Interviewer: What is the target?

Designer: It is an IS200/IS605 family transposase from Chloroflexota, possibly one domain of the full protein. The binder is a 66-residue minibinder.

Interviewer: The target sequence is: MPYYELYYHLVWSTKHRAPLLTAVIEPIIYQYMRHKAHSLEAIIHALNGIEDHVHMVVTIPPKLAVAKFIGQVKGVASTRFNKEHKEHPPFFWQTEYSAFSFDKKRLPYVIAYVNRQKEHHAQHELIPLLEKDGTEDQQQTIHEPMGIYLPNYDQWFKEMQAT

And the starting binder is: MSTDEFLKKYLKEGLPEGKLIINFDDENYSESPEERKASLERINKIVDEYGYEYDEKTGEVRKKKQ

Modelled complex:
Amino acid sequence: MPYYELYYHLVWSTKHRAPLLTAVIEPIIYQYMRHKAHSLEAIIHALNGIEDHVHMVVTIPPKLAVAKFIGQVKGVASTRFNKEHKEHPPFFWQTEYSAFSFDKKRLPYVIAYVNRQKEHHAQHELIPLLEKDGTEDQQQTIHEPMGIYLPNYDQWFKEMQAT
Amino acid sequence: MSTDEFLKKYLKEGLPEGKLIINFDDENYSESPEERKASLERINKIVDEYGYEYDEKTGEVRKKKQ
């Protein structure tokens, strides 16, 4: 049988678009997603996003349905985060996702687009970026006991750095 | 840019039939019937604006046929 490679650009958001993927939380969630995707024998070509949504460019083994892949990757990440990081607000995804399939010829362009997502969003934010290139007040930590709401978002957002 | 803006970007660029799926991951989360209805209405409105239609059974977004 001929070998077919399918490439997907997957997009989904946090529940209600809450800005939960802060600089502290994003790397934790992303590591859980990468680990699960690897265990499913998928290849992540790009993984990036901002506080309220993610883009993943991925090759999925042909026998694994995209819906099953996404359900397992999203589910493991949120469940594990909520069990192991109760000092942070509960993390939930929206149920909705988009999947765009494409061939190998488009892969470099889709990867480049996804890797620039933080830059694309910064380009749409006019004045804060111009005011403060390189400001470092990020050291102002949100108190961890505040837990349930998103204290890191307010501090991080005021700084308005490309992430 | 919102996920809706990314959807609109792909629709504006033009898609081959069957290359875009919008679906729901009910394995991990429930949502109210009202929330689902609102999502479906939003999706249908966006794709219709660009000459596409949404198949709620399969999740496929396809160009409208004339």

Where does the binder sit?

Designer: Against the target's sheet and neighboring loops and helices. The binder's first strand pairs with the target stretch from T95 to S101, its first helix lies near target H9 and F100, and the loop after the strand reaches target K74 and S78. All structures and binding changes here come from computation, with nothing measured. Each mutant carries swaps in the binder and is compared with the reference, the best design so far.

Interviewer: What happens with F24→I in the strand and R42→K in the second helix?

Designer: The predicted effect is strongly negative, and no reliable pose emerges. In the reference, F24 rests against target T95 and E96, while R42 forms a salt bridge with E96. Isoleucine offers less surface and lysine a different charged tip, so either could be responsible.

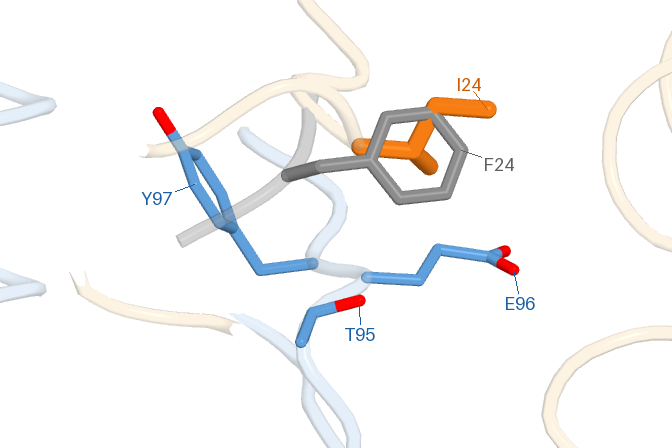
F24→I overlaid on the reference pose near target T95, E96 and Y97, with the old side chain gray, the new one orange and target residues blue. Here and below, any dashes link polar atoms that lie close in one sampled model; some don't hold up in repeat predictions, and the text doesn't count them.

Interviewer: And I21→V in the strand, with R42→Q?

Designer: That is a much poorer predicted binder. V21 keeps the backbone hydrogen bond to target A99, but neutral Q42 loses the E96 salt bridge. The lost charge pair is a plausible cause, although binder E35 gains one with target K15 and the valine may also matter.

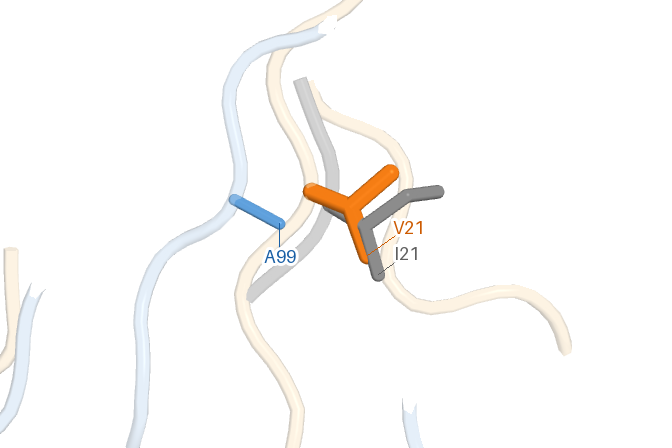
I21→V beside target A99.

Interviewer: How about T3→Q, in the first helix?

Designer: It is predicted to destabilize the complex greatly. T3 hydrogen-bonds to target R17 and lies against H53, whereas the longer glutamine reaches target V11 and S98. The pose shifts, moving binder F6 off target H55 and binder I22 off target E96. The new contacts apparently fail to compensate in this setting.

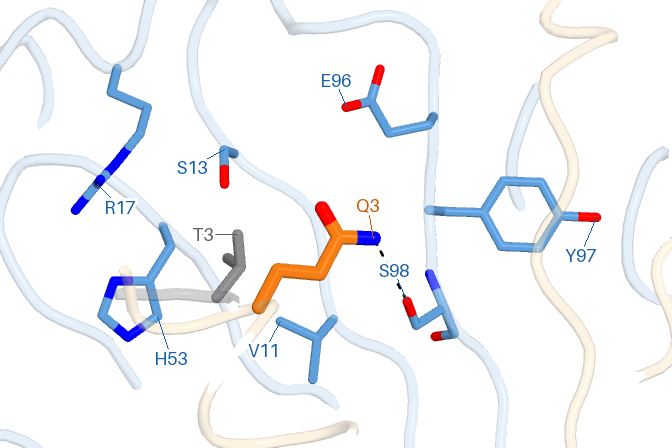
T3→Q with target V11, R17, H53 and S98.

Interviewer: What about D26→N and E31→N, both in the loop after the strand?

Designer: The predicted effect is very negative, with no dependable placement. D26 only grazes target T95, while E31 hydrogen-bonds to it and lies against it. Both swaps remove a negative charge from a loop facing target lysines, which may be the trouble.

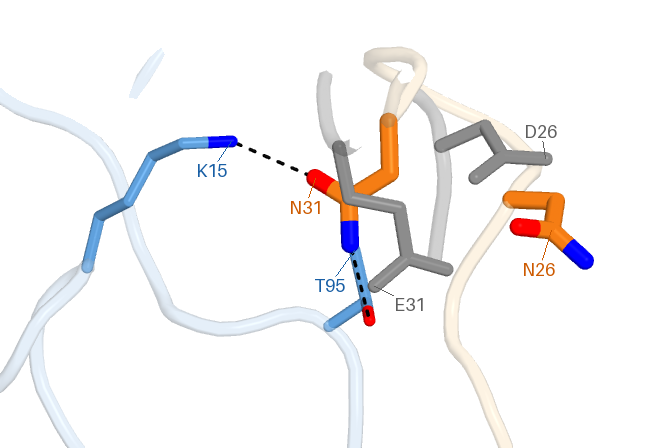
D26→N and E31→N near target K15 and T95.

Interviewer: Suppose E31→H comes with I43→H, in the second helix.

Designer: The mutant is a far poorer predicted binder, and its pose is uncertain. Histidine replaces the acid that bonds to target T95 and puts a polar ring where I43 skims target E96. Either could disturb the fit.

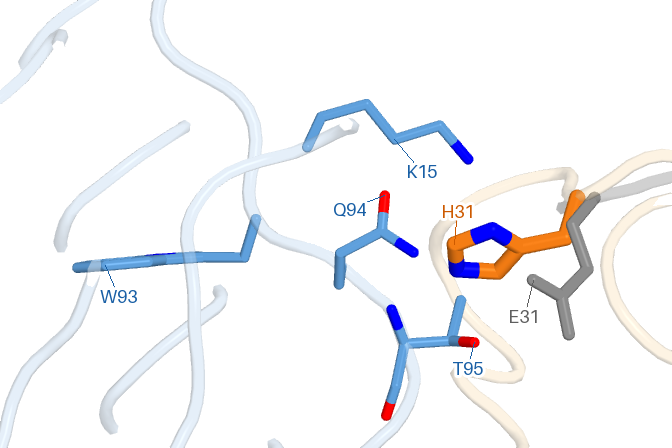
E31→H overlaid on the reference pose near target K15, W93 and T95.

Interviewer: What do N23→I in the strand and Y29→L in the loop do?

Designer: Together they are predicted to destabilize the complex severely, leaving no trustworthy pose. N23 has backbone and packing contacts with target Y97. Y29 lies on target W93 and T95 and hydrogen-bonds to S78. Leucine lacks both its ring and its hydroxyl, but the branched isoleucine could share the blame.

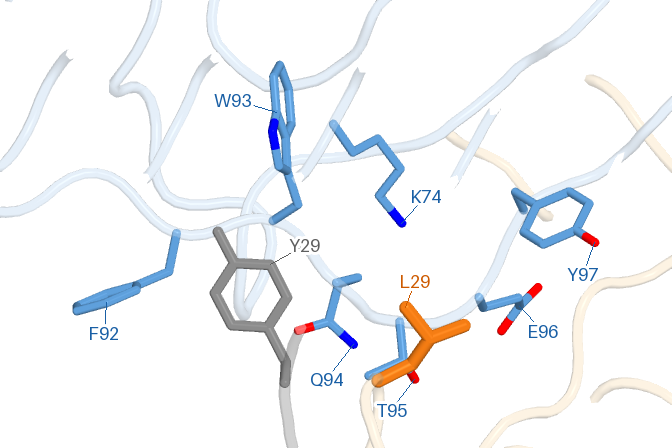
Y29→L overlaid on the reference pose near target K74, W93 and T95.

Interviewer: And Y10→H in the first helix, with I43→Y?

Designer: The predicted effect is heavily negative, and the binder has no clear placement. Y10 hydrogen-bonds to target H9 and nestles against H9 and F100. Histidine may be too short for that, while tyrosine adds bulk near target E96.

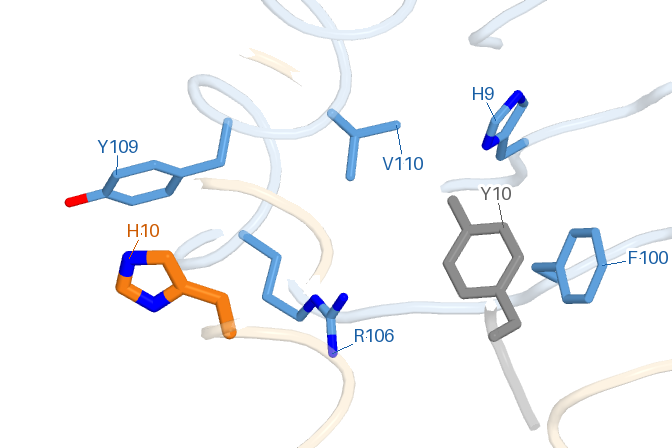
Y10→H overlaid on the reference pose near target H9 and F100.

Interviewer: How does K9→H in the first helix fare with R42→K?

Designer: It makes a much poorer predicted binder. Binder K9 has no lasting contact, and the histidine gains one with target Y113. However, K42 loses the E96 salt bridge despite keeping its charge, and the pose shifts. Arginine's longer reach may matter, though these swaps can't be separated.

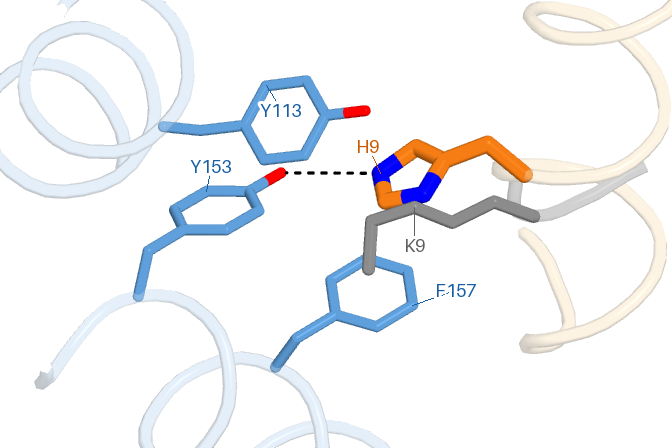
K9→H with target Y113, Y153 and F157.

Interviewer: What about R36→G alone, in the second helix?

Designer: This swap is predicted to destabilize the complex sharply, and no credible pose remains. R36 only brushes target T95, so its contacts explain little. Glycine may loosen the helix.

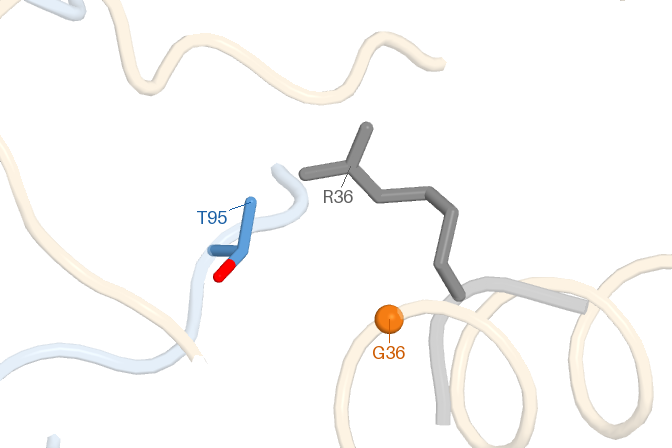
R36→G near target T95.

Interviewer: And R36→D?

Designer: Again the predicted effect is strongly negative, with an unreliable pose. Aspartate and glycine both remove a long, positive side chain and both suit helices poorly. I infer that R36 may support the binder's own shape.

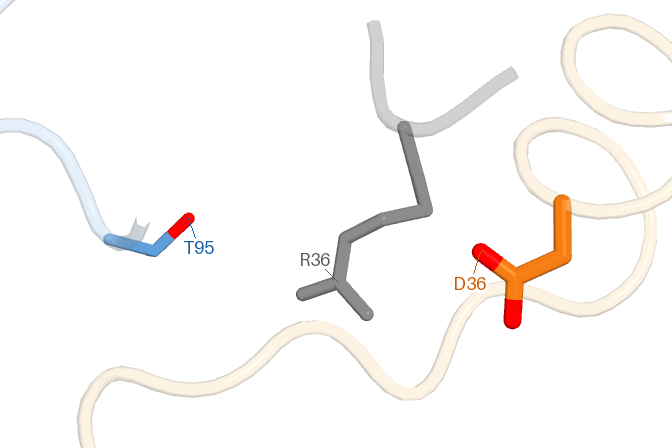
R36→D overlaid on the reference pose near target T95.

Interviewer: What does E31→D do in the loop?

Designer: It gives a better predicted binder and becomes the reference. D31 keeps the hydrogen bond and packing with target T95 and adds a salt bridge to target K15, although binder N28 loses its packing against target G75. The shorter acid seems to place its charge where it can serve both partners.

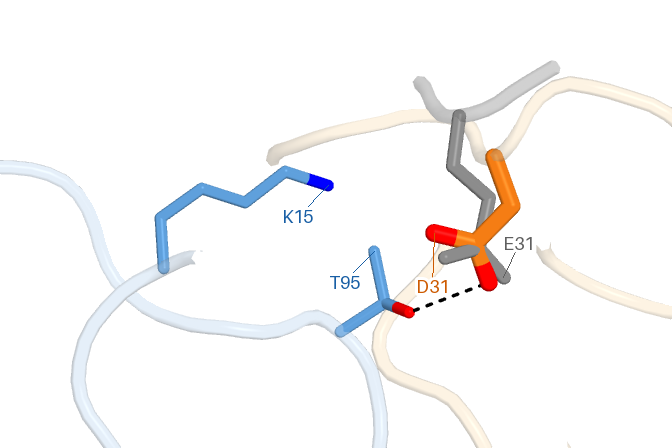
E31→D with target K15 and T95.

Interviewer: How about Y10→F, with E27→P in the loop?

Designer: The predicted effect is very negative, and the pose is unresolved. Phenylalanine lacks the hydroxyl for bonding to target H9. Proline removes the acid that pairs with target K68 and also restricts the backbone. Either loss could count.

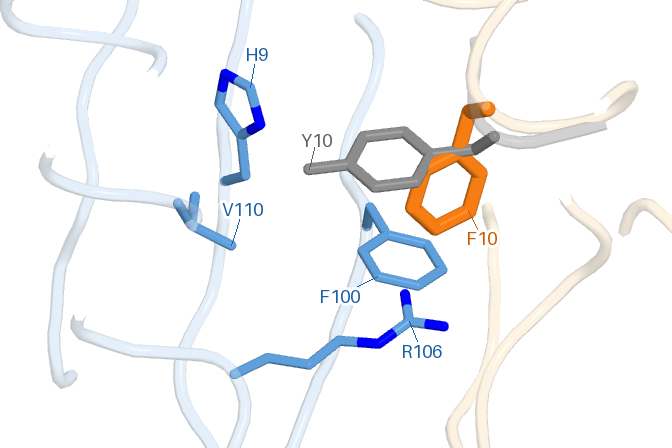
Y10→F overlaid on the reference pose near target H9 and F100.

Interviewer: And Y10→A, with L20→T in the strand?

Designer: They are predicted to destabilize the complex greatly, with no convincing pose. Y10 and L20 both lie against target F100, so these smaller side chains probably strip away much of its hydrophobic cover.

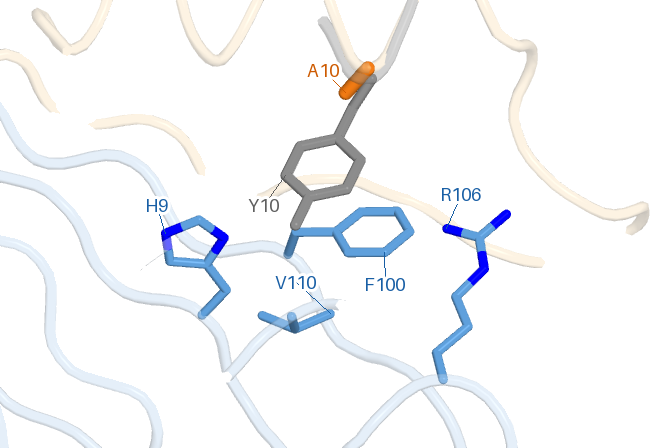
Y10→A overlaid on the reference pose near target H9 and F100.

Interviewer: What comes of L7→I in the first helix, with N23→G?

Designer: The predicted effect is positive, and both swaps enter the reference. L7 has no persistent contact, and I7 just grazes target S98. G23 gives up packing on target Y97 but keeps the backbone hydrogen bond. Binder N28 regains target G75, while binder D25 and Y29 lose packing on target Y97 and F92, respectively. Removing a side chain may let the strand settle, but neither swap can take sole credit.

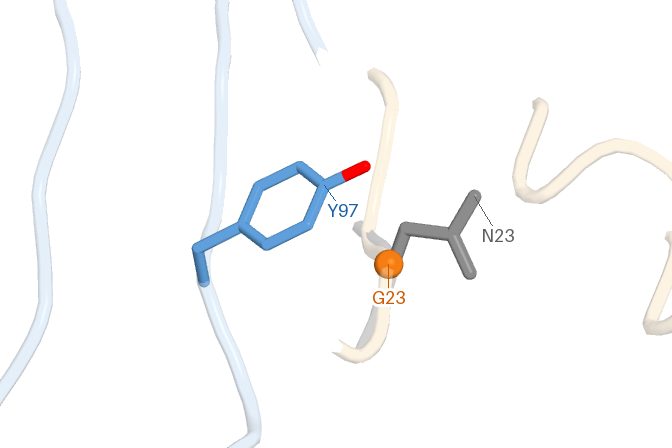
N23→G beside target Y97.

Interviewer: What about E13→A, in the first helix?

Designer: The predicted effect is about neutral, so E13 stays. Its salt bridge to target R106 gives way to alanine packing against target W156, and binder F6 loses some packing. The bridge appears dispensable, or the new contact offsets it.

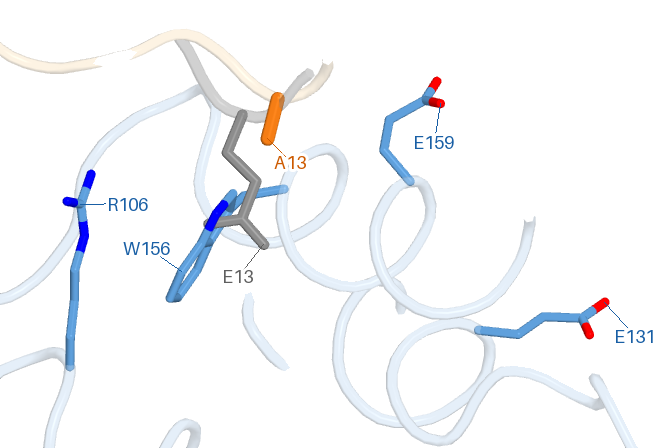
E13→A with target R106 and W156.

Interviewer: And G23→V?

Designer: That is a far poorer predicted binder. Valine keeps the backbone bond to target Y97 and adds packing there, while binder N28 again leaves target G75. The contacts alone don't explain so large a drop. A branched side chain may crowd the strand pairing, which would also fit the isoleucine mutant.

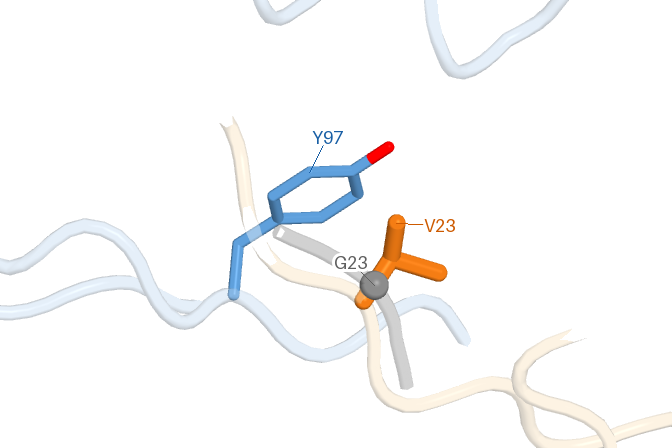
G23→V beside target Y97.

Interviewer: How do F6→I in the first helix and D25→H in the loop fare?

Designer: Predicted binding is essentially unchanged, and neither is kept. F6 spreads over target H9, V11, S98, A99 and F100, whereas I6 touches V11 and H55. H25 trades the salt bridge with target K74 for packing on G71 and Y97, keeping the backbone bond to T95. Both positions may be tolerant, or their effects may cancel.

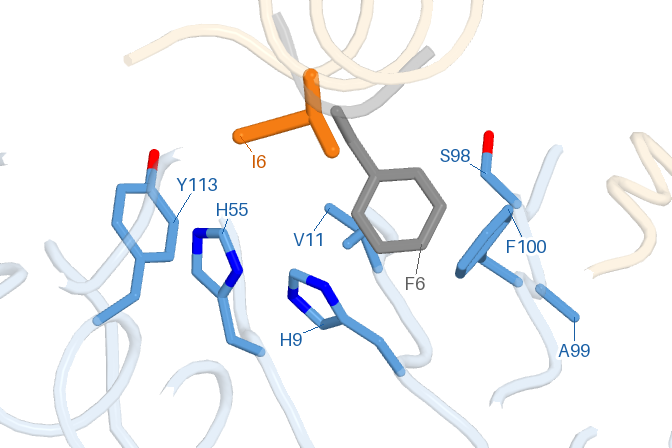
F6→I with target H9, V11, H55 and F100.

Interviewer: What about T3→Q on this reference, with E17→D just before the strand?

Designer: The pair is predicted to stabilize the complex and becomes the reference. Here T3 already touches target V11 and bonds to E96. Q3 keeps those contacts, adds packing on target Y97 and S98, and hydrogen-bonds to S98. The shorter D17 eases a close approach to the like-charged target D103, and binder P16 gains packing on target F100. Glutamine alone fares badly in the starting design, so its value seems to depend on the surrounding swaps, or E17→D supplies the gain.

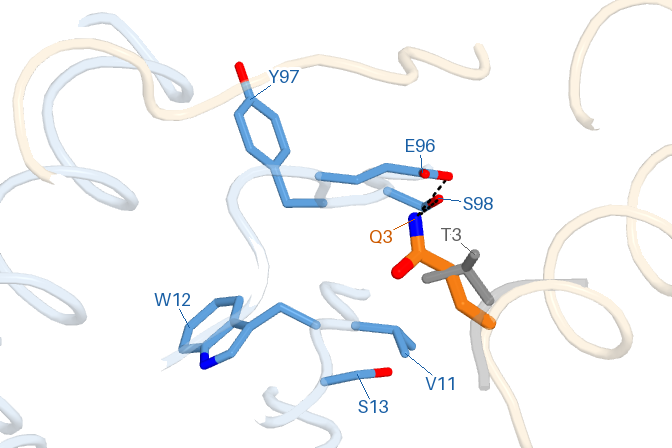
T3→Q with target V11, E96, Y97 and S98.

Interviewer: And Q3→S with I43→Y?

Designer: The predicted effect is negative, so the reference holds. Serine only skims the target, losing glutamine's hydrogen bonds to E96 and S98. Y43 lies against target E96 as I43 does, and other contacts come and go. Serine's short reach is a likely cause, though tyrosine may contribute.

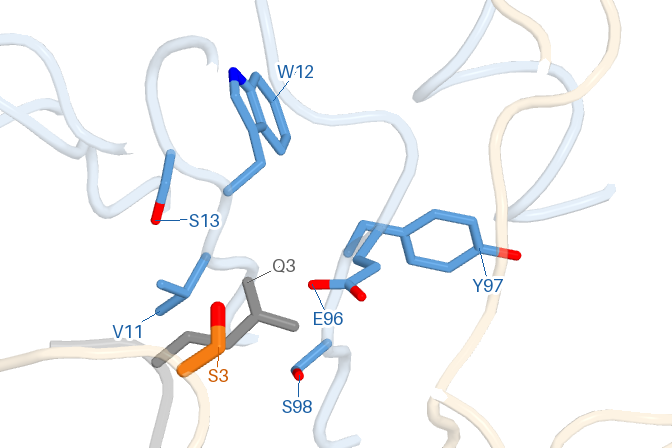
Q3→S with target V11, E96 and S98.

Interviewer: Which design comes out best?

Designer: The one carrying T3→Q, L7→I, E17→D, N23→G and E31→D. It is a far better predicted binder than the start, with a confidently modelled interface.

Its sequence is: MSQDEFIKKYLKEGLPDGKLIIGFDDENYSDSPEERKASLERINKIVDEYGYEYDEKTGEVRKKKQ

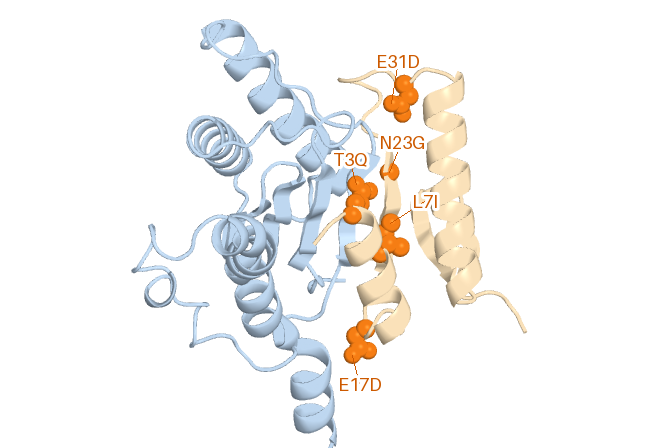
The whole final complex, with the target pale blue, the binder pale orange and side chains that differ from the start as orange spheres.

Interviewer: So what does this target want from a binder?

Designer: The predictions favor backbone pairing from binder positions 19, 21, 23 and 25 to target S101, A99, Y97 and T95, with glycine preferred over valine at 23. Around that strand, binder F6, Y10 and L20 cover target F100, while the aromatic F24 and Y29 lie against target T95. A short acid at binder 31 reaches both target K15 and T95, and arginine at 42 pairs with target E96. Glutamine at 3 suits target E96 and S98 in the final setting, though not in the starting one.

The predictions argue against branching at binder 23 and against glycine or aspartate at 36. Replacing Y10, F24, Y29 or R42, or neutralizing 31, also looks risky, though that evidence comes only from paired swaps. The salt bridges from binder E13 and D25 appear more negotiable.